# A nanobody against an enterococcal Nudix hydrolase domain

The site on this Nudix hydrolase domain-containing protein from Enterococcus mixes two kinds of chemistry. Its strands display glutamates beside aliphatic side chains, with hydrophobic helix residues and a C-terminal loop nearby. A binder has to cover the nonpolar surface without stranding the carboxylates away from water or a polar partner.

Target sequence: MLNKKRVAGTVILTLHDGTKKFLLHKEGDNVKLLTVELSEEQTGLASALQLLKERVHLDVTTIELVELTSGYENNQKVPLFVFEMVEDEWSNQLPSEFHWGNTSSFQHTIQQFKIEGLPYF

Starting nanobody: QVQLQESGGGLVQSGGSLRLSCAASRNGYRIGHRGWYRQAPGNQRELVASINYLGITEYVDSVKGRFTISRDIAENTVYLQMNSLNPEDTAVYYCKGLRFTLDGPYEYWGKGTQVTVSS

Predicted structure:
């Protein structure tokens, strides 16, 4: 049974003091990586950027891709796009379903995603 | 232009240790994935260890428990601690970096550093 393909994304936010935070998605009581269905007309990268722009309300013109890897969700391999940005006006105004988590919270979330460590390319 | 510079190679007796360093130029352009590869005479270049931007590591089986890869993001440097060396570890060790961009990934290689383990 073929499931629809999905891609995952996160953003490493560098605060002005150098501290790192990580974009996480609250879904009910669970904290997860952001995911989006891969459309037939867009690449995984384009889908991830569109999610960040349209649902997370980030200024994607200041965002850089820094890692592409993969993990498993429901026995399906899911690409993970990791971006980096410096805090700005938009990063302080996330919709309520998203938040900036600390390293510990991110580590717990990423462990459940079962990252393989190798780049997707 | 990004440049990777390896250091820390040399001659060591069997059972000894070495620590390799791979520094990127001052503006390493957020090279998130770095790895160590090695090539002995007559062999293909093979992955030894890698670490991605998230800190997730991988090792070839022959070095597990003996080698440790780590990264200092602030200094833009990746290290390979090599313990319990044996003659089979003799090779030129290369640092590789992957920089992801919207146009695709770019690979960067250092010039290599020789590691020689005498019996």
């Amino acid at each position: 049974m073929l499931n629809k393909k999905r891609v995952a994304g996160t953003v490493i936010l560098t605060l002005h003091d150098g501290t790192k935070k990580f974009l996480l998605h609250k879904e009910g009581d669970n904290v997860k990586l952001l995911t989006v269905e891969l459309s037939e007309e867009q690449t995984g990268l384009a889908s991830a950027l569109q999610l960040l722009k349209e649902r997370v309300h980030l200024d994607v013109t200041t965002i850089e891709l820094v890692e592409l890897t993969s993990g498993y969700e429901n026995n399906q391999k899911v690409p993970l796009f990791v971006f980096e940005m410096v805090e700005d006006e938009w990063s302080n105004q996330l919709p309520s379903e998203f938040h900036w988590g600390n390293t510990s919270s991110f580590q717990h979330t990423i462990q459940q995603f079962k990252i393989e460590g190798l780049p997707y390319f | 232009q990004v440049q990777l510079q390896e250091s820390g190679g040399g001659l060591v007796q069997s059972g000894g240790s070495l620590r390799l360093s791979c520094a990127a130029s001052r503006n390493g352009y957020r090279i998130g994935h770095r790895g160590w590869y090695r090539q002995a005479p007559g062999n293909q270049r093979e992955l030894v260890a890698s670490i991605n931007y998230l800190g997730i590591t991988e090792y070839v089986d022959s070095v597990k428990g003996r080698f440790t890869i780590s990264r200092d993001i602030a200094e833009n440097t990746v290290y390979l601690q090599m313990n319990s060396l044996n003659p089979e570890d003799t090779a030129v060790y290369y640092c590789k970096g992957l920089r992801f961009t919207l146009d695709g990934p770019y690979e960067y290689w250092g010039k290599g550093t020789q590691v020689t383990v005498s019996s």

All structures here are computed, and the effect of each mutation is inferred from a prediction of the interface, not from measurement. Numbering is sequential along each chain and follows no antibody scheme. Mutations are always in the nanobody, and each variant is compared with the parent sequence, the best design up to that point.

## CDR1 and its neighbouring loops

Arg34Met replaces a CDR1 residue that has no persistent contact with the target. The result is a large predicted gain, and Met34 enters the parent sequence. Methionine makes no steady contact either, but the binder's His33 and Asn52 acquire hydrogen bonds to the backbone of target Gly117 and Glu116, respectively, and its Tyr53 settles against target Glu84. The benefit is probably indirect, perhaps through better support of the binding loops.

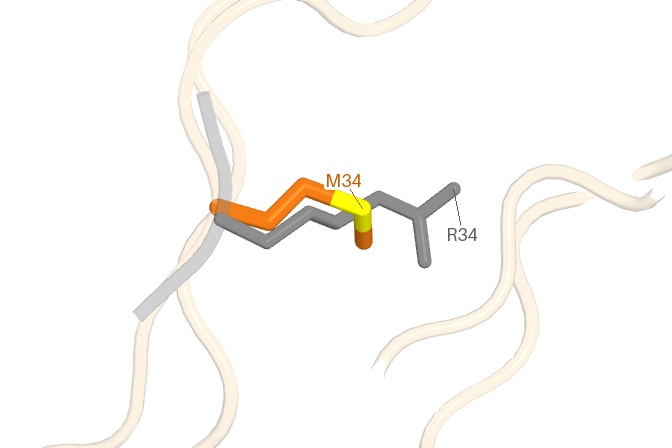
Arg34Met, with no target residue near enough to draw; in close-ups the old side chain is gray, the new one orange and target residues blue. The close-ups each come from a single predicted structure, whose polar contacts are dashed; the description keeps to bonds found in a majority of the models.

Ser50Trp, Phe100Asn and Thr101Trp come together. Ser50 grazes target Gly117 and Leu118, Thr101 grazes Leu65, and Phe100 lies along the target strand from Leu65 to Leu68. The modelled interaction gets much weaker, and no reliable binding mode emerges. Loss of the phenyl ring or crowding by the tryptophans could be responsible.

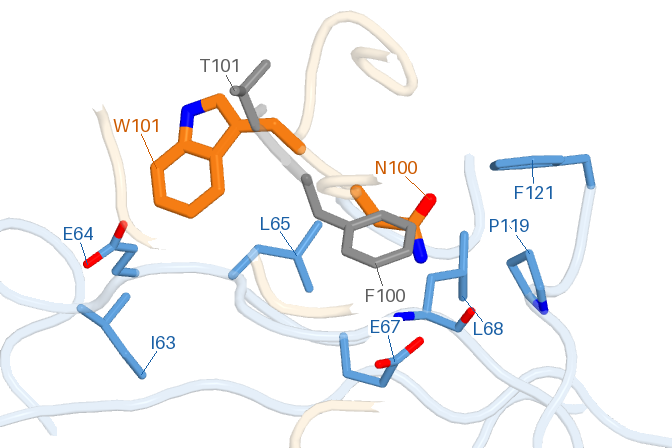
Phe100Asn and Thr101Trp, laid onto the parent's pose, near target Leu65, Glu67, Leu68 and Phe121.

His33Asp removes a residue that hydrogen-bonds to the backbone of target Gly117 and rests against Pro119. It is predicted to be neutral and is not kept. Asp33 sits near the like charge of target Glu67 but meets Phe121, as do the binder's framework residues Tyr37 and Leu47. Hydrogen bonds to the backbone of target Glu116 and Gly117 disappear, so one hold on the C-terminal loop seems to be traded for another.

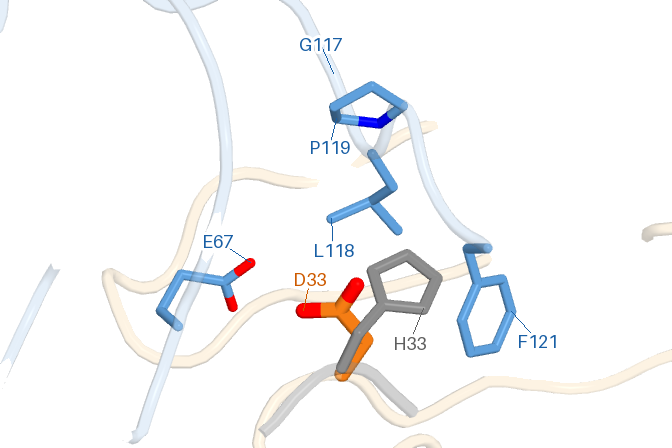
His33Asp with target Glu67, Gly117, Leu118, Pro119 and Phe121.

## The glutamate-bearing strands

Tyr53Glu alters a CDR2 residue that contacts target Ile12, Val66, Glu67 and Glu84, hydrogen-bonding to Glu84 and, through its backbone, to Glu67. The mutation is expected to reduce affinity sharply. Glu53 keeps the backbone bond but loses Ile12 and brings a negative charge close to Glu84. Repulsion and lost nonpolar burial probably both count.

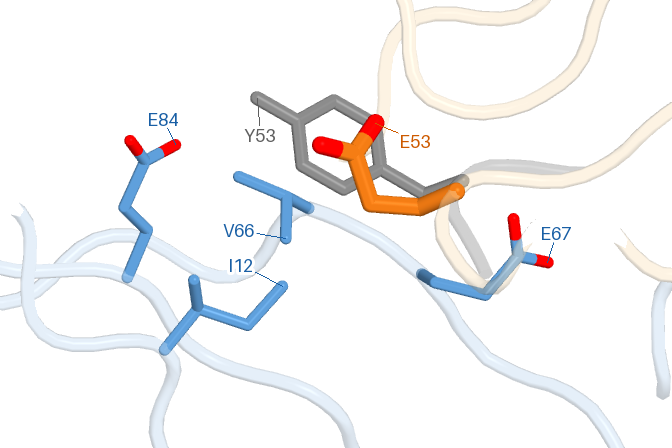
Tyr53Glu with target Ile12, Val66, Glu67 and Glu84.

Arg30Trp replaces a side chain that leans on target Val66 and forms a salt bridge with Glu84. A large predicted loss follows, with no dependable placement of the nanobody. An indole cannot balance a carboxylate's charge, and its rigid bulk may fit poorly here.

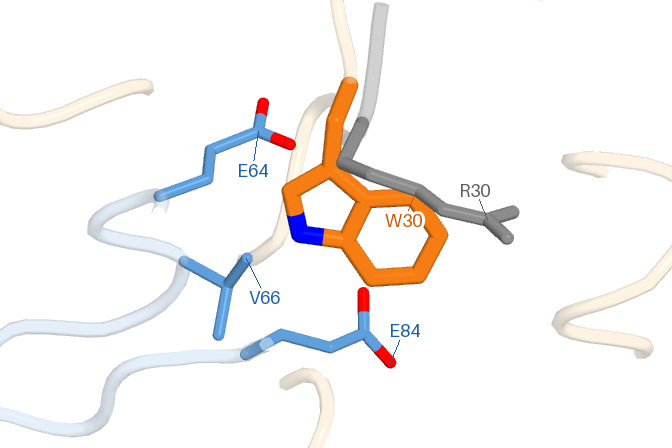
Arg30Trp, laid onto the parent's pose, near target Glu64, Val66 and Glu84.

Gly32Tyr, His33Asn and Phe100Asp change a glycine that skims target Val66 and Glu67, the histidine bonded to target Gly117, and the ring lying along the strand. Together they are predicted to be severely damaging, and the pose becomes uncertain. An aspartate near target Glu67 and a large ring in glycine's place are both plausible causes.

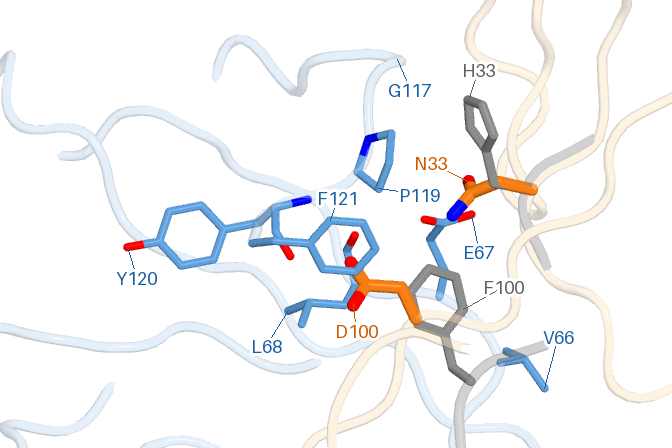
Phe100Asp and His33Asn, laid onto the parent's pose, near target Val66, Glu67, Leu68, Gly117 and Pro119.

## The helical flanks and the strands between them

Arg30Lys, Ile56Phe and Leu102Phe span all three CDRs. Arg30 pairs with target Glu84, Ile56 touches Ile115 and Gly117, and Leu102 touches Leu45. The combination is expected to enhance affinity, and all three mutations are carried forward. Lys30 bridges to both Glu64 and Glu84 of the target, Phe56 meets Ile110 and Ile115, and Phe102 spreads across Leu45, Leu49 and Leu65. Better charge pairing and wider hydrophobic cover may each contribute.

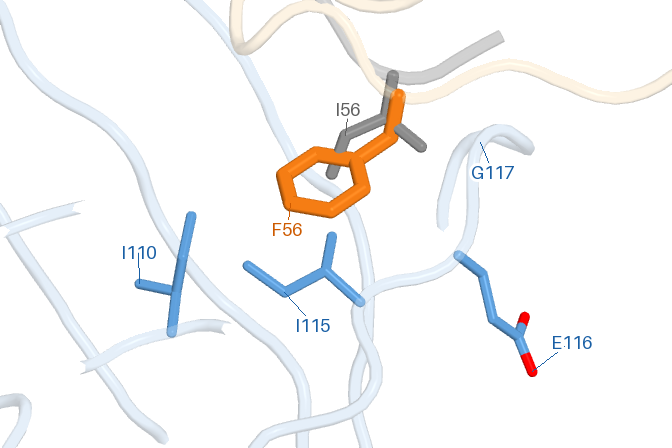
Ile56Phe with target Ile110, Ile115, Glu116 and Gly117.

Phe56Ile reverses one of these mutations, withdrawing the ring from target Ile110 and Ile115. It is predicted to be tolerated, with no real change, and the parent retains Phe56. Isoleucine returns to target Ile115 and Gly117. Either hydrophobic residue apparently serves, which suggests that the preceding gain owes more to Lys30, Phe102 or both.

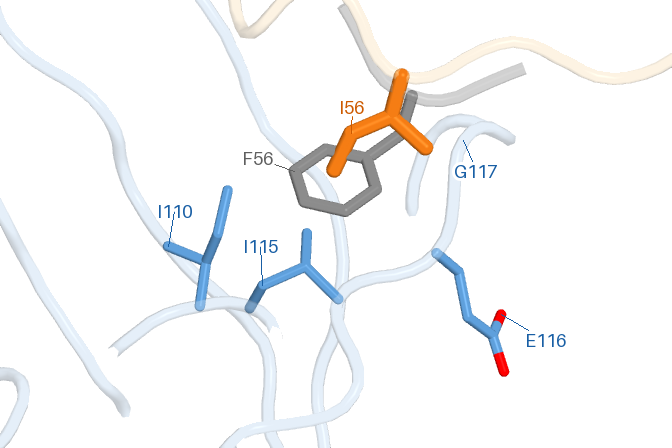
Phe56Ile with target Ile110, Ile115, Glu116 and Gly117.

Lys30Asn, Glu58Ile and Thr101Ile affect the lysine paired with target Glu64 and Glu84, a glutamate that contacts Leu118 and bonds to the Gly117 backbone, and a threonine at the edge of Leu65. The modelled interaction weakens greatly, leaving no trustworthy pose. The loss of polar anchors at separate parts of the site is a likely reason.

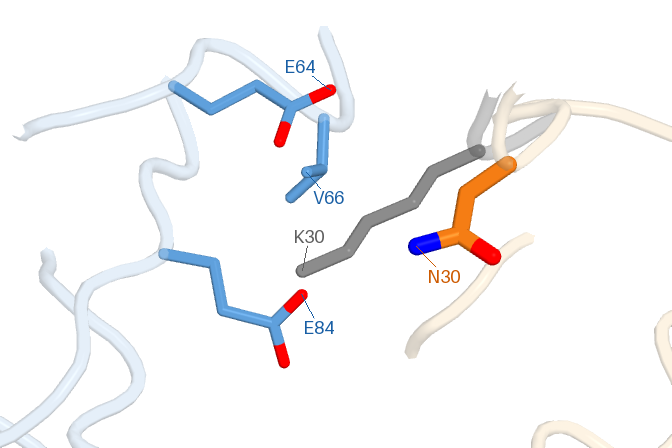
Lys30Asn, laid onto the parent's pose, near target Glu64, Val66 and Glu84.

Lys30Pro, Tyr53Pro and Phe100Leu replace the salt-bridging lysine and both aromatic residues that lie against target Val66 and Glu67. The set is predicted to be strongly deleterious, and the nanobody finds no settled position. Proline offers neither a charge nor a backbone NH and may distort the loops, so leucine's own effect cannot be read.

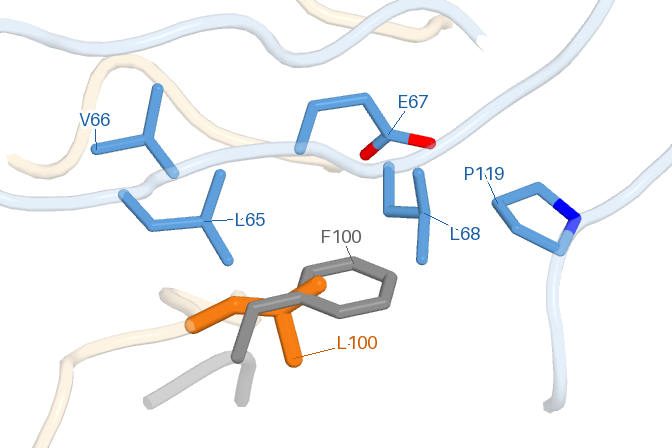
Phe100Leu with target Leu65, Val66, Glu67, Leu68 and Pro119.

## Around the target's C-terminal loop

Thr57Leu changes a CDR2 residue that only brushes target Gly117. It brings a clear predicted loss. Leu57 is just as peripheral, yet the binder's His33, Asn52 and Glu58 all lose their hydrogen bonds to the backbone of this loop. The β-branched threonine may help to hold CDR2 in shape.

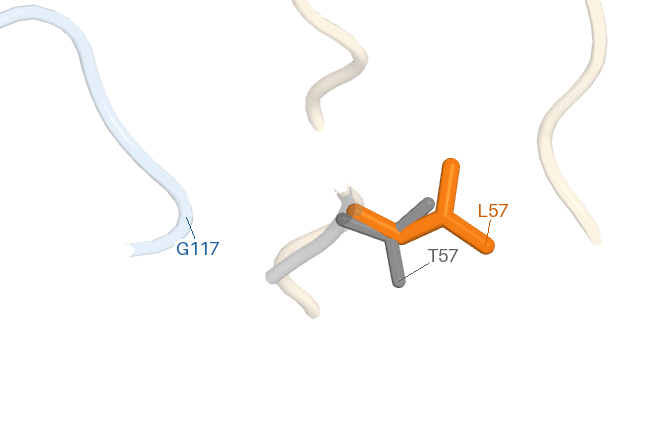
Thr57Leu with target Gly117.

Tyr29Val, His33Asp and Tyr106Leu combine the replacement of two tyrosines lacking steady target contacts with that of the histidine on target Gly117, Leu118 and Pro119. The modelled interaction gets stronger, and this variant becomes the parent sequence. The binder's Val29 and Leu106 also lack steady contacts, while Asp33 meets target Leu118 and Phe121, again near Glu67. Framework Tyr37 and Leu47 engage Phe121, with Tyr37 bonding to its backbone, although the salt bridge from Lys30 to target Glu64 is among the interactions lost. His33Asp alone was neutral in an earlier parent, so the contacts do not readily explain the gain.

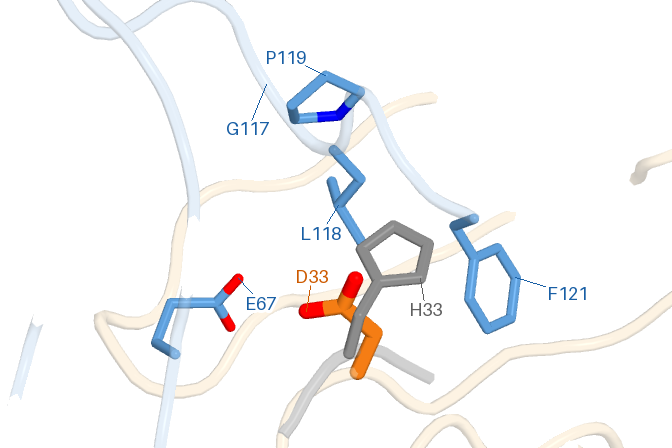
His33Asp with target Glu67, Gly117, Leu118, Pro119 and Phe121.

Asp33Tyr, Asn52Trp and Tyr53Trp enlarge three side chains. Asp33 touches target Leu118 and Phe121, Asn52 touches Glu67 and Leu118, and Tyr53 reaches Ile12 while bonding to Glu84. Predicted affinity falls steeply. Trp52 adds target Thr69 and Gly117, and Lys30 regains its bridge to Glu64, but Tyr33 has no lasting contact and Trp53 loses both Ile12 and the Glu84 hydrogen bond. The framework also releases target Phe121, suggesting that the added bulk upsets the fit.

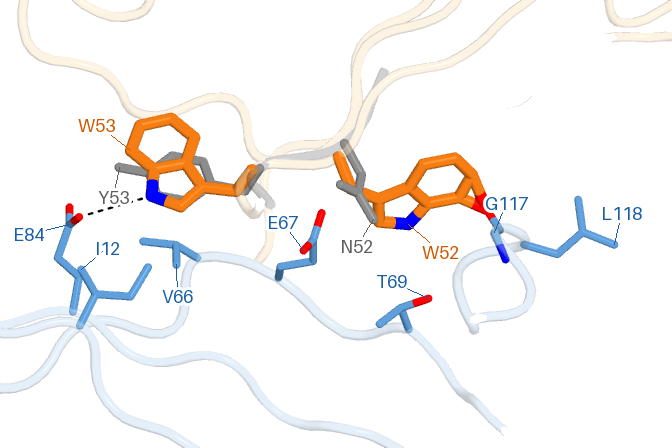
Tyr53Trp and Asn52Trp with target Ile12, Val66, Glu67, Thr69, Glu84, Gly117 and Leu118.

## Along the central target strand

Gly35Arg, Tyr53Met and Phe100Val alter a glycine at the fringe of target Phe121, the tyrosine bonded to Glu84, and the phenylalanine that now covers Tyr120 as well as Leu65 to Leu68. The predicted loss is large, and the binding mode is left unresolved. Both aromatic rings are gone, and arginine may crowd the target's C-terminus.

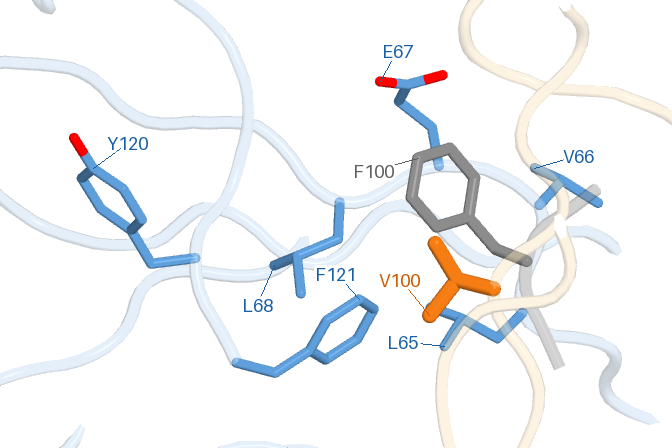
Phe100Val with target Leu65, Val66, Glu67, Leu68, Tyr120 and Phe121.

Phe100Asn, this time alone, tests the same contacts with the strand and target Tyr120. It is predicted to be highly damaging. Asn100 retains only target Leu65 and Glu67, while the binder's Ser50 and Glu58 lose contact with target Leu118 and Gly117, respectively. A small polar amide seems unable to cover this broad, largely nonpolar patch.

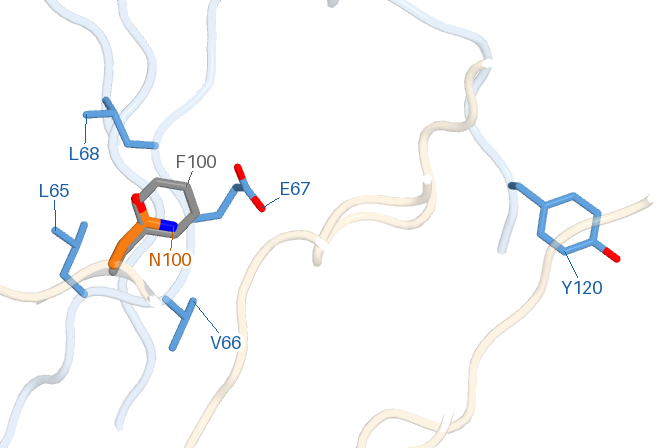
Phe100Asn with target Leu65, Val66, Glu67, Leu68 and Tyr120.

Lys30Arg, Phe56Ile and Phe100Trp are all conservative. Lys30 lies against target Glu64 and Val66 and pairs with Glu84, Phe56 meets Ile110 and Ile115, and Phe100 covers the strand and Tyr120. The variant is expected to reduce affinity. Arg30 keeps only the salt bridge, Ile56 keeps only Ile115, and Trp100 reaches the same residues as phenylalanine. Since Phe56Ile was neutral earlier, the arginine or a poorer fit of the indole is the likelier cause.

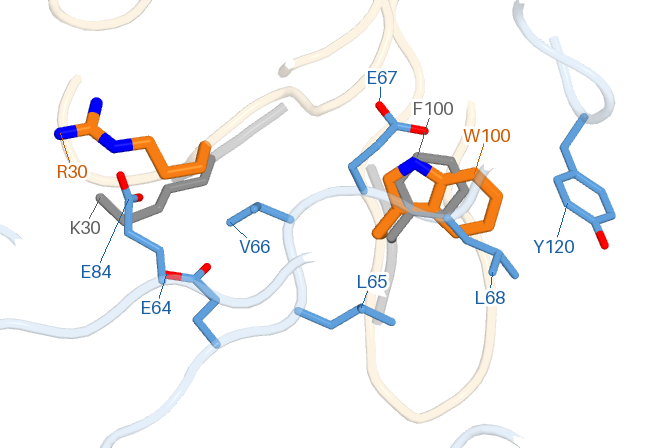
Phe100Trp and Lys30Arg with target Glu64 to Leu68, Glu84 and Tyr120.

Asp33Gly, Tyr53Phe and Leu54Met change the aspartate beside target Leu118 and Phe121, the tyrosine bonded to Glu84, and a leucine nestled against Val82 and Phe106. The modelled interaction becomes far weaker. Met54 keeps leucine's partners, but Gly33 makes only glancing contact, and Phe53, lacking the hydroxyl, loses target Glu84. That missing hydrogen bond is a plausible cause, though it is not isolated.

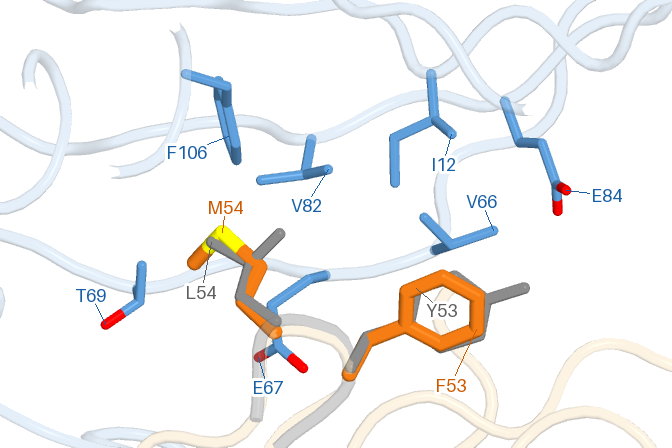
Tyr53Phe and Leu54Met with target Ile12, Val66, Glu67, Thr69, Val82, Glu84 and Phe106.

## What the site asks of a binder

The best design overall carries Tyr29Val, Arg30Lys, His33Asp, Arg34Met, Ile56Phe, Leu102Phe and Tyr106Leu. It shows a large predicted gain over the starting nanobody, and its interface is modelled with confidence.

Final nanobody: QVQLQESGGGLVQSGGSLRLSCAASRNGVKIGDMGWYRQAPGNQRELVASINYLGFTEYVDSVKGRFTISRDIAENTVYLQMNSLNPEDTAVYYCKGLRFTFDGPLEYWGKGTQVTVSS

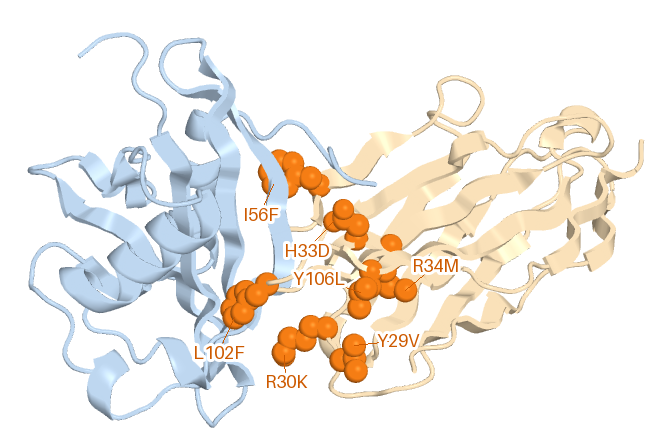
The final complex, with the target pale blue, the binder pale orange and side chains that differ from the start as orange spheres.

At the centre, the predictions favor a positive charge at binder position 30, possibly best as lysine, to pair with target Glu84. They favor tyrosine at 53, whose ring reaches target Ile12 and Val66 while its hydroxyl bonds to Glu84, and phenylalanine at 100, over target Leu65 to Leu68.

On the flanks, the favored design has hydrophobic residues at binder position 54 against target Val82 and Phe106, at 56 against Ile115, and at 102 against Leu45 and Leu65. Histidine or aspartate serves at 33, and with aspartate the framework engages target Phe121. Methionine at 34 and threonine at 57 appear to help indirectly.

The predictions argue against removing the charge at binder position 30, placing an acid at 53 or a small polar residue at 100, and crowding several bulky rings into the central CDR1 and CDR2 positions.